# What a nanobody needs at the C11–K16 face of a Bacillaceae glutaredoxin family protein

The target is a glutaredoxin family protein from Bacillaceae, and the sequence used here may be one domain of it. Glutaredoxins are small redox proteins, typically with an active site built around a cysteine motif.

Target: MEPVLYTMDGCLSCFKAKQYLIQSNIYFIEKNLFTDLNAALEIKDLLGEVTAPVFVDGAFILKGSDILRIERK

The binder is a nanobody (a VHH, a single antibody domain). Residues in both chains are numbered sequentially along the sequence shown, not by an antibody scheme.

Starting nanobody: QVQLQESGGGLVQPGGSLRLSCAASGSVSSINDRGWYRQAPGKQRELVAAISRYGSAGYADSVKGRFTISRDNAKNTVYLQMNSLKPEDTAVYYCTAFIRAVLVSYWGQGTQVTVSS

In silico complex, binder last:
Amino acid sequence: MEPVLYTMDGCLSCFKAKQYLIQSNIYFIEKNLFTDLNAALEIKDLLGEVTAPVFVDGAFILKGSDILRIERK
Amino acid sequence: QVQLQESGGGLVQPGGSLRLSCAASGSVSSINDRGWYRQAPGKQRELVAAISRYGSAGYADSVKGRFTISRDNAKNTVYLQMNSLKPEDTAVYYCTAFIRAVLVSYWGQGTQVTVSS
């Protein structure tokens, strides 16, 4: 399964998380919770709530500023 | 509800400058983040810059060093100072207001910026 970053438009912390992952050479697919019909359901199933940013890589799940703590490769 | 009104777009030569403004009205005390997106013809809409209520800002790599976002909370207005403009900056620019408590973003109608000889 490919890593996913869940984001919302207008969300500064989502933008910063995205930039951090790109700068860290961490591959991901972006899913926008405002435009992807299933993405909000996916996050609600995983976490019990709809929120962003969320990074998911298999069983590895990070929310918000915790994404900025992923070790660079 | 939040209403957003952009101004300041126009035609400018390469290397020139423009300053965009976006005034917010309505439930403005609930807004967490203000930002600017742009969309060029045939391209996906992209974030240009965003700023928190406390002044923390982020920028797209393509505009860093050339664009500055700022926020005047007393006037409920966000600005985008665009310097050293390039033809690649030609787009419709939309301002945004994000409210985390209800997971909603509001959008302005857009203002055209054209960078051309």
């Amino acid at each position: 399964m490919e890593p996913v970053l869940y984001t919302m438009d207008g969300c500064l912390s989502c933008f910063k998380a995205k930039q951090y992952l790109i700068q860290s050479n961490i591959y991901f697919i972006e899913k926008n919770l405002f435009t992807d019909l299933n993405a909000a359901l996916e996050i609600k199933d995983l976490l019990g709530e709809v929120t962003a940013p969320v990074f998911v890589d298999g069983a590895f799940i990070l929310k918000g500023s915790d994404i900025l703590r992923i070790e660079r490769k | 509800q939040v209403q957003l009104q952009e101004s300041g777009g126009g035609l400018v030569q390469p290397g020139g400058s423009l300053r965009l403004s976006c005034a917010a009205s309505g439930s403005v005390s609930s807004i967490n983040d203000r930002g600017w997106y742009r969309q060029a013809p045939g391209k996906q809409r992209e974030l240009v810059a965003a700023i928190s209520r406390y002044g923390s800002a982020g920028y797209a790599d393509s505009v860093k060093g050339r664009f500055t976002i700022s926020r005047d909370n007393a006037k409920n207005t966000v600005y985008l100072q665009m310097n050293s403009l390039k033809p690649e900056d030609t787009a419709v620019y939309y301002c945004t207001a994000f409210i985390r408590a209800v997971l909603v973003s509001y959008w302005g109608q857009g203002t055209q910026v054209t960078v051309s000889s």

All structures and binding outcomes below are computed, and none has been measured in the lab.

## The site and the starting contacts

The target site combines loop residues M8, D9, G10, C11, F34, V50 and A52 with helix residues L12, S13, F15, K16, Q19 and Q23. It offers nonpolar surface, exposed backbone and one prominent positive charge, K16.

On the nanobody, D33 in CDR1 hydrogen-bonds to the backbone of target L12 and packs against that residue. In CDR2, A50 packs on L12, S56 hydrogen-bonds to K16, and Y59 uses its own backbone to reach Q19. In CDR3, F98 sits against M8, G10, C11 and F34; R100 hydrogen-bonds to S13 and to the backbone of A52; L103 covers M8 and V50; and S105 hydrogen-bonds to the backbone of D9. Framework residues Y37, L47 and W107 contact G10, F15 and D9 respectively.

Each variant below is compared with the best design so far, which I call the reference. An edit is carried forward only if it improves on that reference.

## CDR2 and CDR1 beside L12

Start with S52R. S52 is a small CDR2 residue with only a slight contact to target L12, so the edit puts a long, charged side chain where there was very little. The variant is predicted to be strongly deleterious, and the reference stays. The model does not settle on a reliable arrangement, so there are no new contacts to interpret. Arginine's size is a likely problem beside L12.

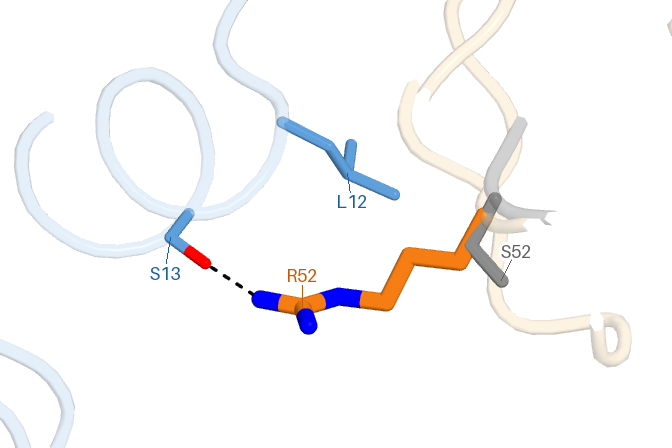
Close-up of S52R, with the old side chain in gray, the new one in orange and target residues L12 and S13 in blue. The close-ups each come from a single predicted structure, whose polar contacts are dashed; the text follows the consensus of the predictions, so the two can differ.

The next variant pairs D33V with G58N. D33 hydrogen-bonds to the backbone of L12 and packs on it, while G58 lightly touches L12 and F15. By the model, the pair is much less likely to bind, and neither edit is kept. The predicted complex is too uncertain to show what V33 or N58 would touch. Valine's side chain cannot hydrogen-bond, which may explain part of the loss, but the two edits are not separated.

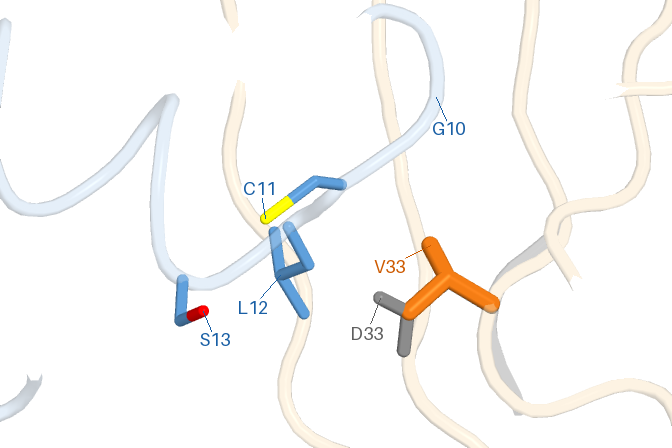
D33V laid onto the earlier design's pose, with target residues G10, C11, L12 and S13.

## R100 in CDR3, and the K16 edge

R100E comes together with V104A. R100 holds S13 and the backbone of A52 through hydrogen bonds; V104 only grazes F34. The modelled interaction gets plainly weaker, so the reference is unchanged. E100 finds no lasting partner on the target, and A104 still makes just a light contact with F34. The swap from a positive to a negative side chain probably matters here, though V104A may contribute.

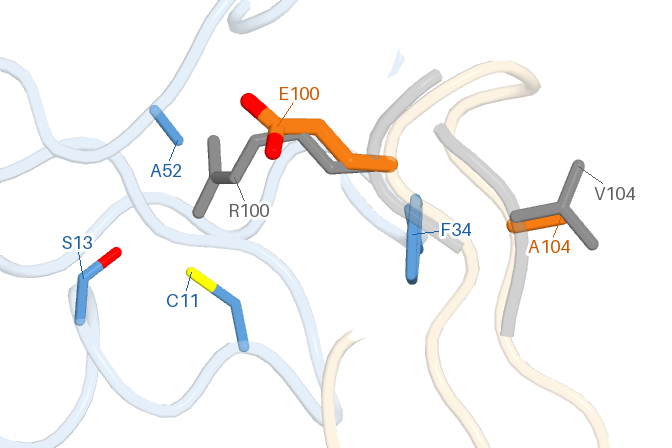
Close-up of R100E and V104A, with target residues C11, S13, F34 and A52.

Back in CDR2, I51L is combined with S56W. I51 has a marginal contact with L12, and S56 hydrogen-bonds to K16. The pair is predicted to impair binding severely and is dropped. No dependable placement emerges for either new residue. One plausible reason is that tryptophan is a large, mostly nonpolar replacement for a small polar residue beside a lysine.

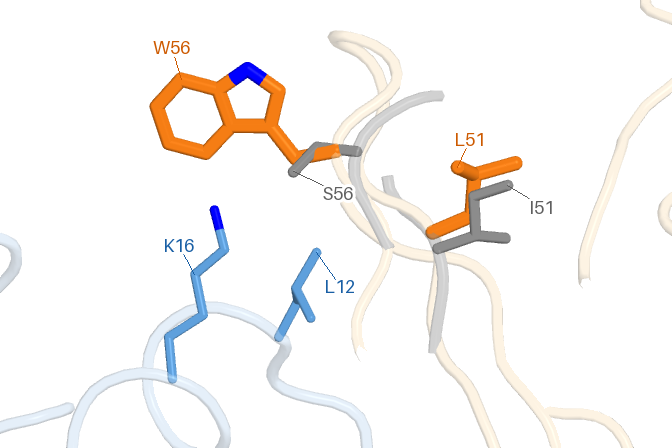
Close-up of S56W and I51L, with target residues L12 and K16.

S52 now changes to tyrosine: S52Y, on its own. As before, the original serine makes only a slight contact with L12. This edit is expected to hurt badly, and the reference keeps its serine. Again the pose is unreliable. Tyrosine is uncharged, unlike arginine, so the feature shared by the two replacements is bulk, and that is the simpler inference.

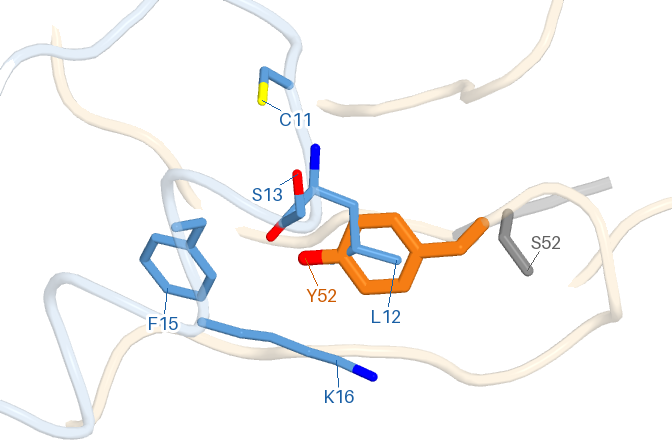
S52Y laid onto the earlier design's pose, with target residues C11, L12, S13, F15 and K16.

Two conservative-looking edits follow, S56T and F98Y. S56 hydrogen-bonds to K16, and F98 packs against M8, G10, C11 and F34. Together they make the variant far less likely to bind, by the model, and neither is adopted. The prediction gives no trustworthy contacts for T56 or Y98. Threonine keeps serine's hydroxyl and tyrosine keeps the aromatic ring, so the size of this drop is not readily explained.

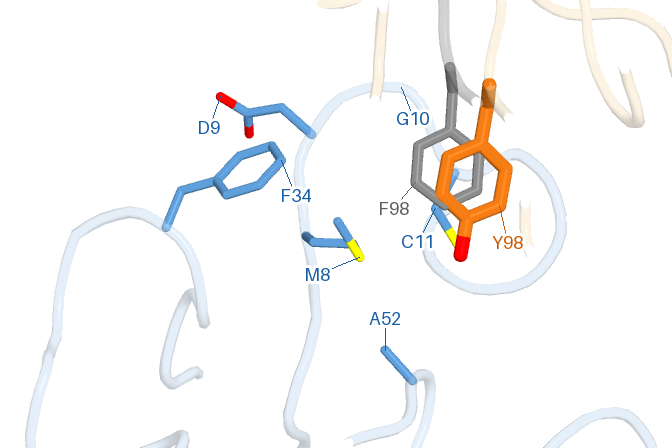
Close-up of F98Y, with target residues M8, D9, G10, C11, F34 and A52.

S56R tests the K16 contact alone. The serine it replaces is neutral and hydrogen-bonds to that lysine. Would a longer, positive side chain do better? The edit is predicted to be deleterious, a plain loss, and S56 remains in the reference. R56 ends up close to K16, so two positive charges face each other, and their repulsion is the likely reason.

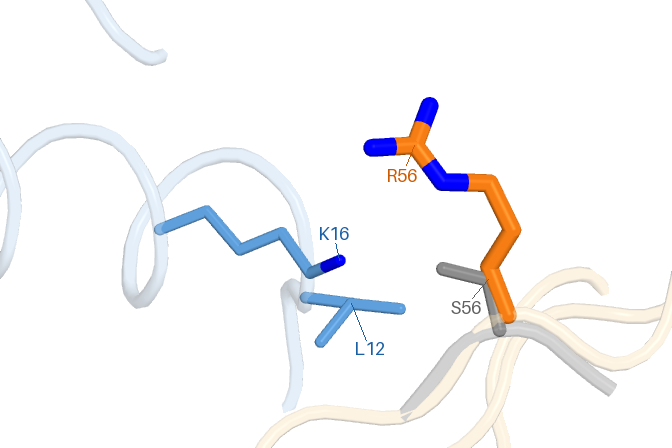
Close-up of S56R, with target residues L12 and K16.

## CDR3 against the M8–C11 loop, and K16 again

F98N and R100P alter two CDR3 contacts at once. F98 supplies nonpolar packing on M8, G10, C11 and F34, while R100 supplies the hydrogen bonds to S13 and the A52 backbone. The combination is predicted to be strongly deleterious, and the reference stands. The model cannot place the altered loop with confidence. Proline's side chain cannot replace arginine's hydrogen bonds, a likely part of the cost, but F98N cannot be judged separately.

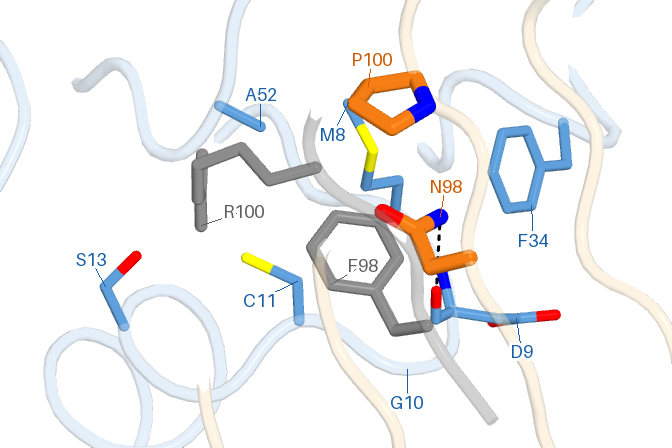
Close-up of F98N and R100P, with target residues M8, D9, G10, C11, S13, F34 and A52.

In the next variant, S56V is joined by S105M. Both original serines hydrogen-bond through their side chains: S56 to K16, and S105 to the backbone of D9. Binding is predicted to be heavily impaired, and both serines stay. There is no firm pose from which to read the contacts of V56 or M105. Both edits replace a hydroxyl with a nonpolar side chain, so lost hydrogen bonding is a reasonable inference.

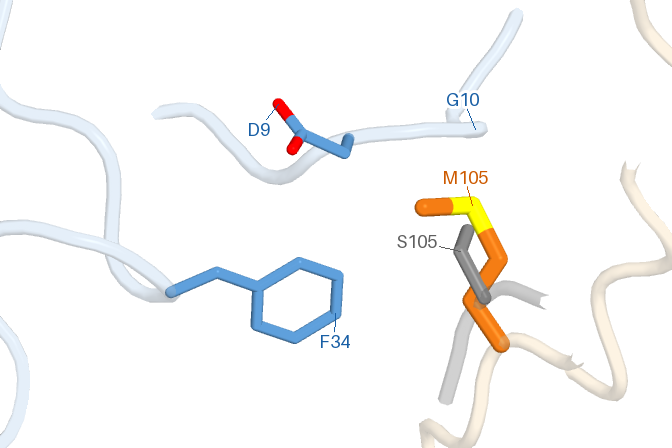
Close-up of S105M, with target residues D9, G10 and F34.

S56D returns to K16 as a single edit. The old serine offers a neutral hydrogen bond; aspartate is also small, but negatively charged. The variant is predicted to be beneficial, a plain gain, and becomes the new reference. D56 forms a salt bridge with K16. Opposite charges probably account for the improvement, in keeping with the weaker prediction for arginine at the same position.

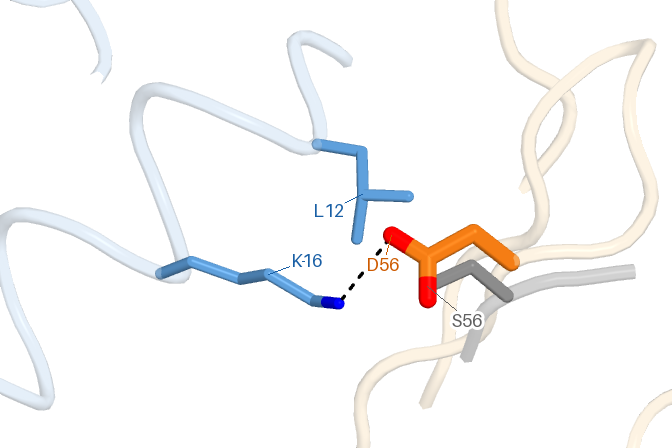
Close-up of S56D, with target residues L12 and K16.

With D56 now in the reference, T96P and F98Y are introduced together. T96 lightly touches G10, and F98 still packs on M8, G10, C11 and F34. The modelled interaction becomes far weaker, so both edits are discarded. P96 has no stable contact. Y98 packs on D9, G10 and F34, but no longer on M8 or C11. R100 gains packing on M8 and C11 and a hydrogen bond to the G10 backbone, yet D33 loses its packing on L12, Y37 its packing on G10, and D56 its salt bridge. The lost contacts probably outweigh the gains, but the share due to each edit is unknown.

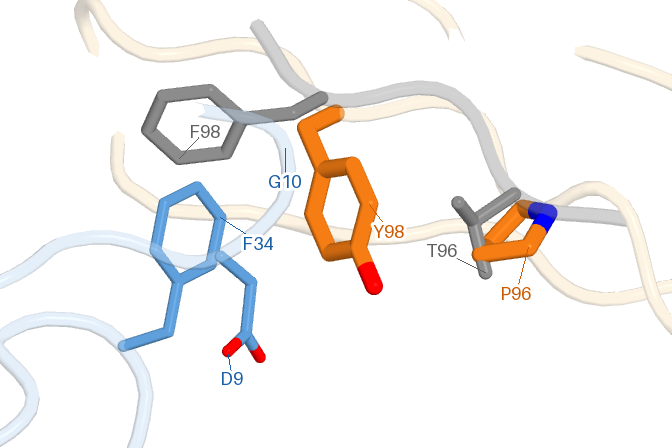
F98Y and T96P with the old binder laid onto the new pose, showing target residues D9, G10 and F34.

L103M is a single swap between nonpolar side chains. L103 packs on M8 and V50. The edit is predicted to be neutral, and the reference keeps leucine. M103 covers the same two target residues, which fits the similar size and polarity of the two side chains.

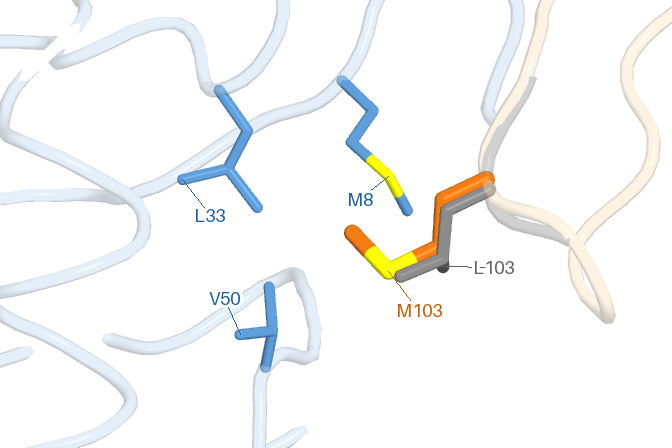
Close-up of L103M, with target residues M8, L33 and V50.

F98Y and R100E now appear together. In the reference, F98 packs on the M8–C11 loop and F34, and R100 hydrogen-bonds to S13 and the A52 backbone. This variant is less likely to bind, by the model, with a plain loss, and is not carried forward. Y98 keeps M8, G10 and C11 but gives up F34, while E100 has no durable target contact. Loss of arginine's hydrogen bonds is a likely contributor, as in the earlier R100E pair, although neither pair isolates it.

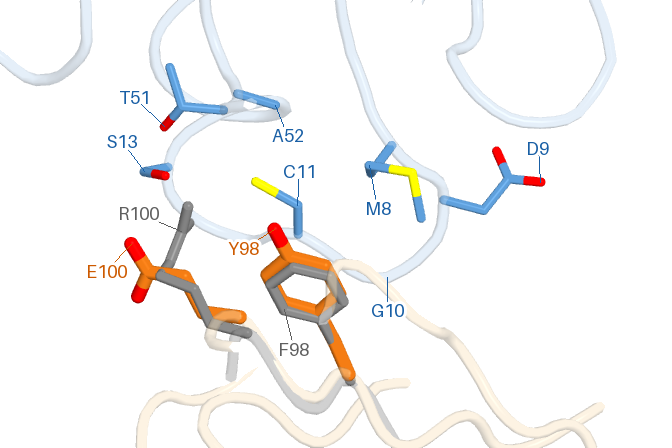
Close-up of F98Y and R100E, with target residues M8, D9, G10, C11, S13, T51 and A52.

## CDR1 and CDR2 around L12 and K16

D33S is paired with A57S. D33 hydrogen-bonds to the backbone of L12 and packs on that residue; A57 uses its own backbone to hydrogen-bond to K16. The pair is expected to hurt severely, and the reference is retained. The prediction leaves the new contacts unresolved. Serine can still hydrogen-bond but lacks aspartate's negative charge, which may matter, though A57S could also be responsible.

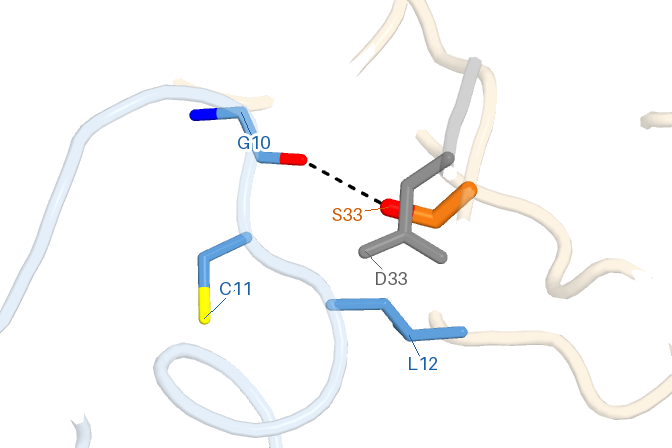
Close-up of D33S, with target residues G10, C11 and L12.

D33Y changes the same CDR1 position alone, replacing the small acid that contacts L12 with a large aromatic. It is predicted to impair binding greatly, so D33 stays. Once more, no pose is reliable enough to supply contacts. Tyrosine is both bulkier and uncharged, and either difference could explain the result.

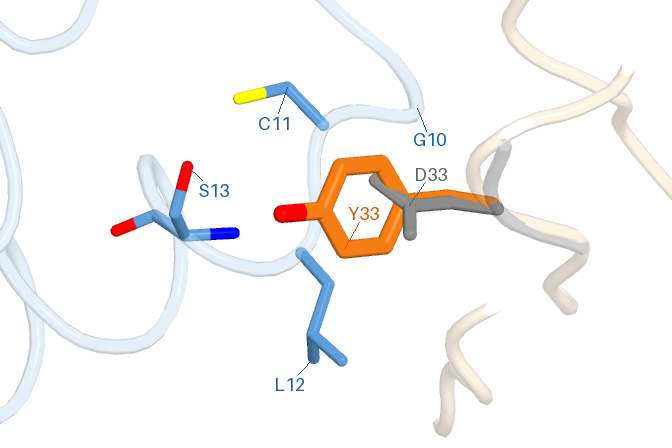
D33Y laid onto the earlier design's pose, with target residues G10, C11, L12 and S13.

## CDR3 from G10 to F34 and V50

F98L and S105T come as a pair. F98 packs on M8, G10, C11 and F34, and S105 hydrogen-bonds to the backbone of D9. The variant is predicted to improve binding plainly, and both edits enter the reference. L98 retains M8, G10 and C11 but not F34. T105 keeps the hydrogen bond and adds packing on D9 and F34, while R100 gains packing on M8. In this pose D33 no longer packs on L12, and D56 loses its salt bridge. Threonine adds a methyl group while keeping the hydroxyl, which may help, but the credit belongs to the pair.

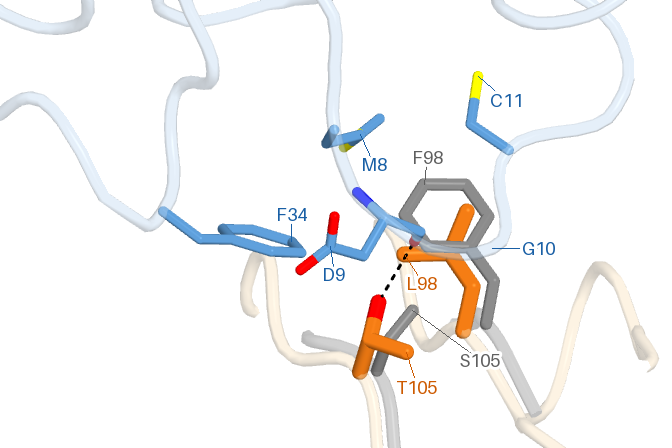
Close-up of F98L and S105T, with target residues M8, D9, G10, C11 and F34.

From this updated reference, L98Q is combined with L103P. L98 packs on M8, G10 and C11, and L103 packs on V50. The modelled interaction is plainly weaker, and both leucines remain. Q98 keeps only G10, whereas P103 packs on F34 and V50. D56 regains its salt bridge with K16 and packs on L12, but R100 loses its packing on M8 and both hydrogen bonds. Glutamine's polarity is a plausible handicap against M8 and C11, though the proline may also play a part.

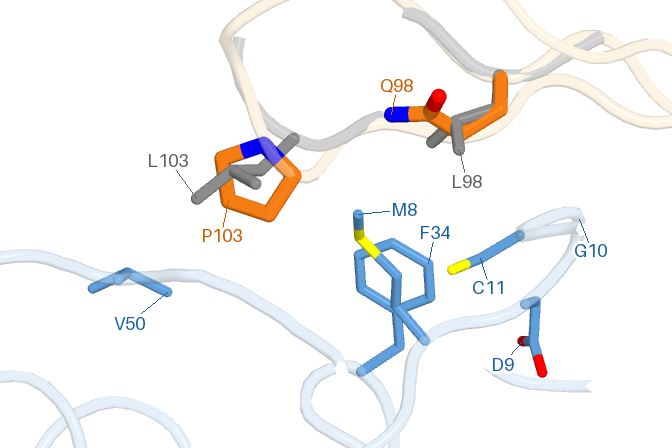
Close-up of L98Q and L103P, with target residues M8, D9, G10, C11, F34 and V50.

V102L alters a CDR3 residue with no steady contact to the target. It makes no meaningful difference to predicted binding, and V102 stays in the reference. L102 likewise finds no lasting contact, consistent with a small change between nonpolar residues away from the target.

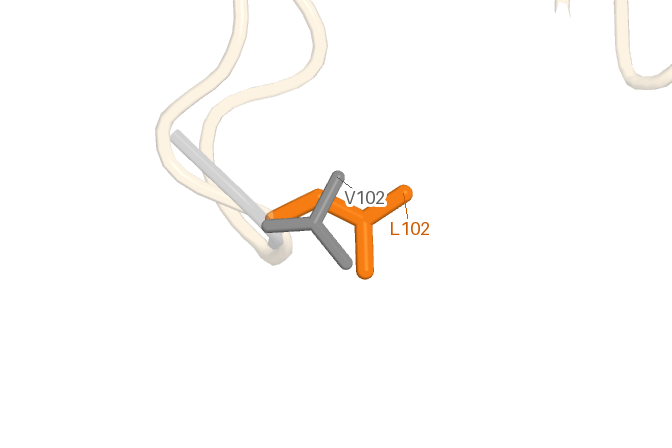
Close-up of V102L, where no target residue is close enough to be drawn.

The best design overall carries S56D, F98L and S105T, and its predicted binding is far stronger than the start's.

Final nanobody: QVQLQESGGGLVQPGGSLRLSCAASGSVSSINDRGWYRQAPGKQRELVAAISRYGDAGYADSVKGRFTISRDNAKNTVYLQMNSLKPEDTAVYYCTALIRAVLVTYWGQGTQVTVSS

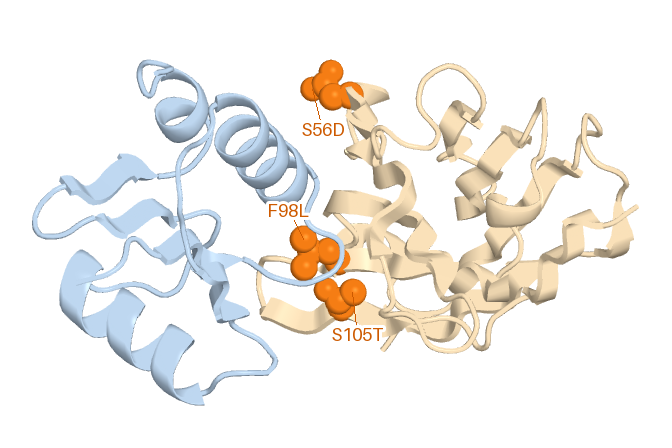
The whole final complex, with the target in pale blue, the binder in pale orange and the side chains that differ from the start as orange spheres.

## What this target wants from a binder

The predictions favor a small acidic residue at D33, facing the L12 backbone. Valine, serine and tyrosine all do much worse there, although only tyrosine is tested alone. Nearby, S52 should stay small: both bulky replacements fail in the model as single edits.

Beside K16, the predictions favor a negative charge at position 56 and disfavor a positive one. Both results come from single edits. The salt bridge is absent from the final pose, however, so it is better treated as helpful than as a fixed anchor.

In CDR3, position 98 should offer nonpolar packing to M8, G10 and C11. Leucine is in the best design, while variants with tyrosine, asparagine or glutamine all lose ground, always alongside another edit. R100 is best kept for S13 and the A52 backbone; glutamate and proline appear only in weaker pairs. Position 103 accepts leucine or methionine near V50. At 105, a small hydroxyl residue suits the D9 backbone, and threonine can also pack on F34, but its own benefit is not isolated.

Y37, L47, A50, Y59 and W107 also contact the target in the final model. They are never varied here, so keeping them is the cautious choice rather than a tested rule.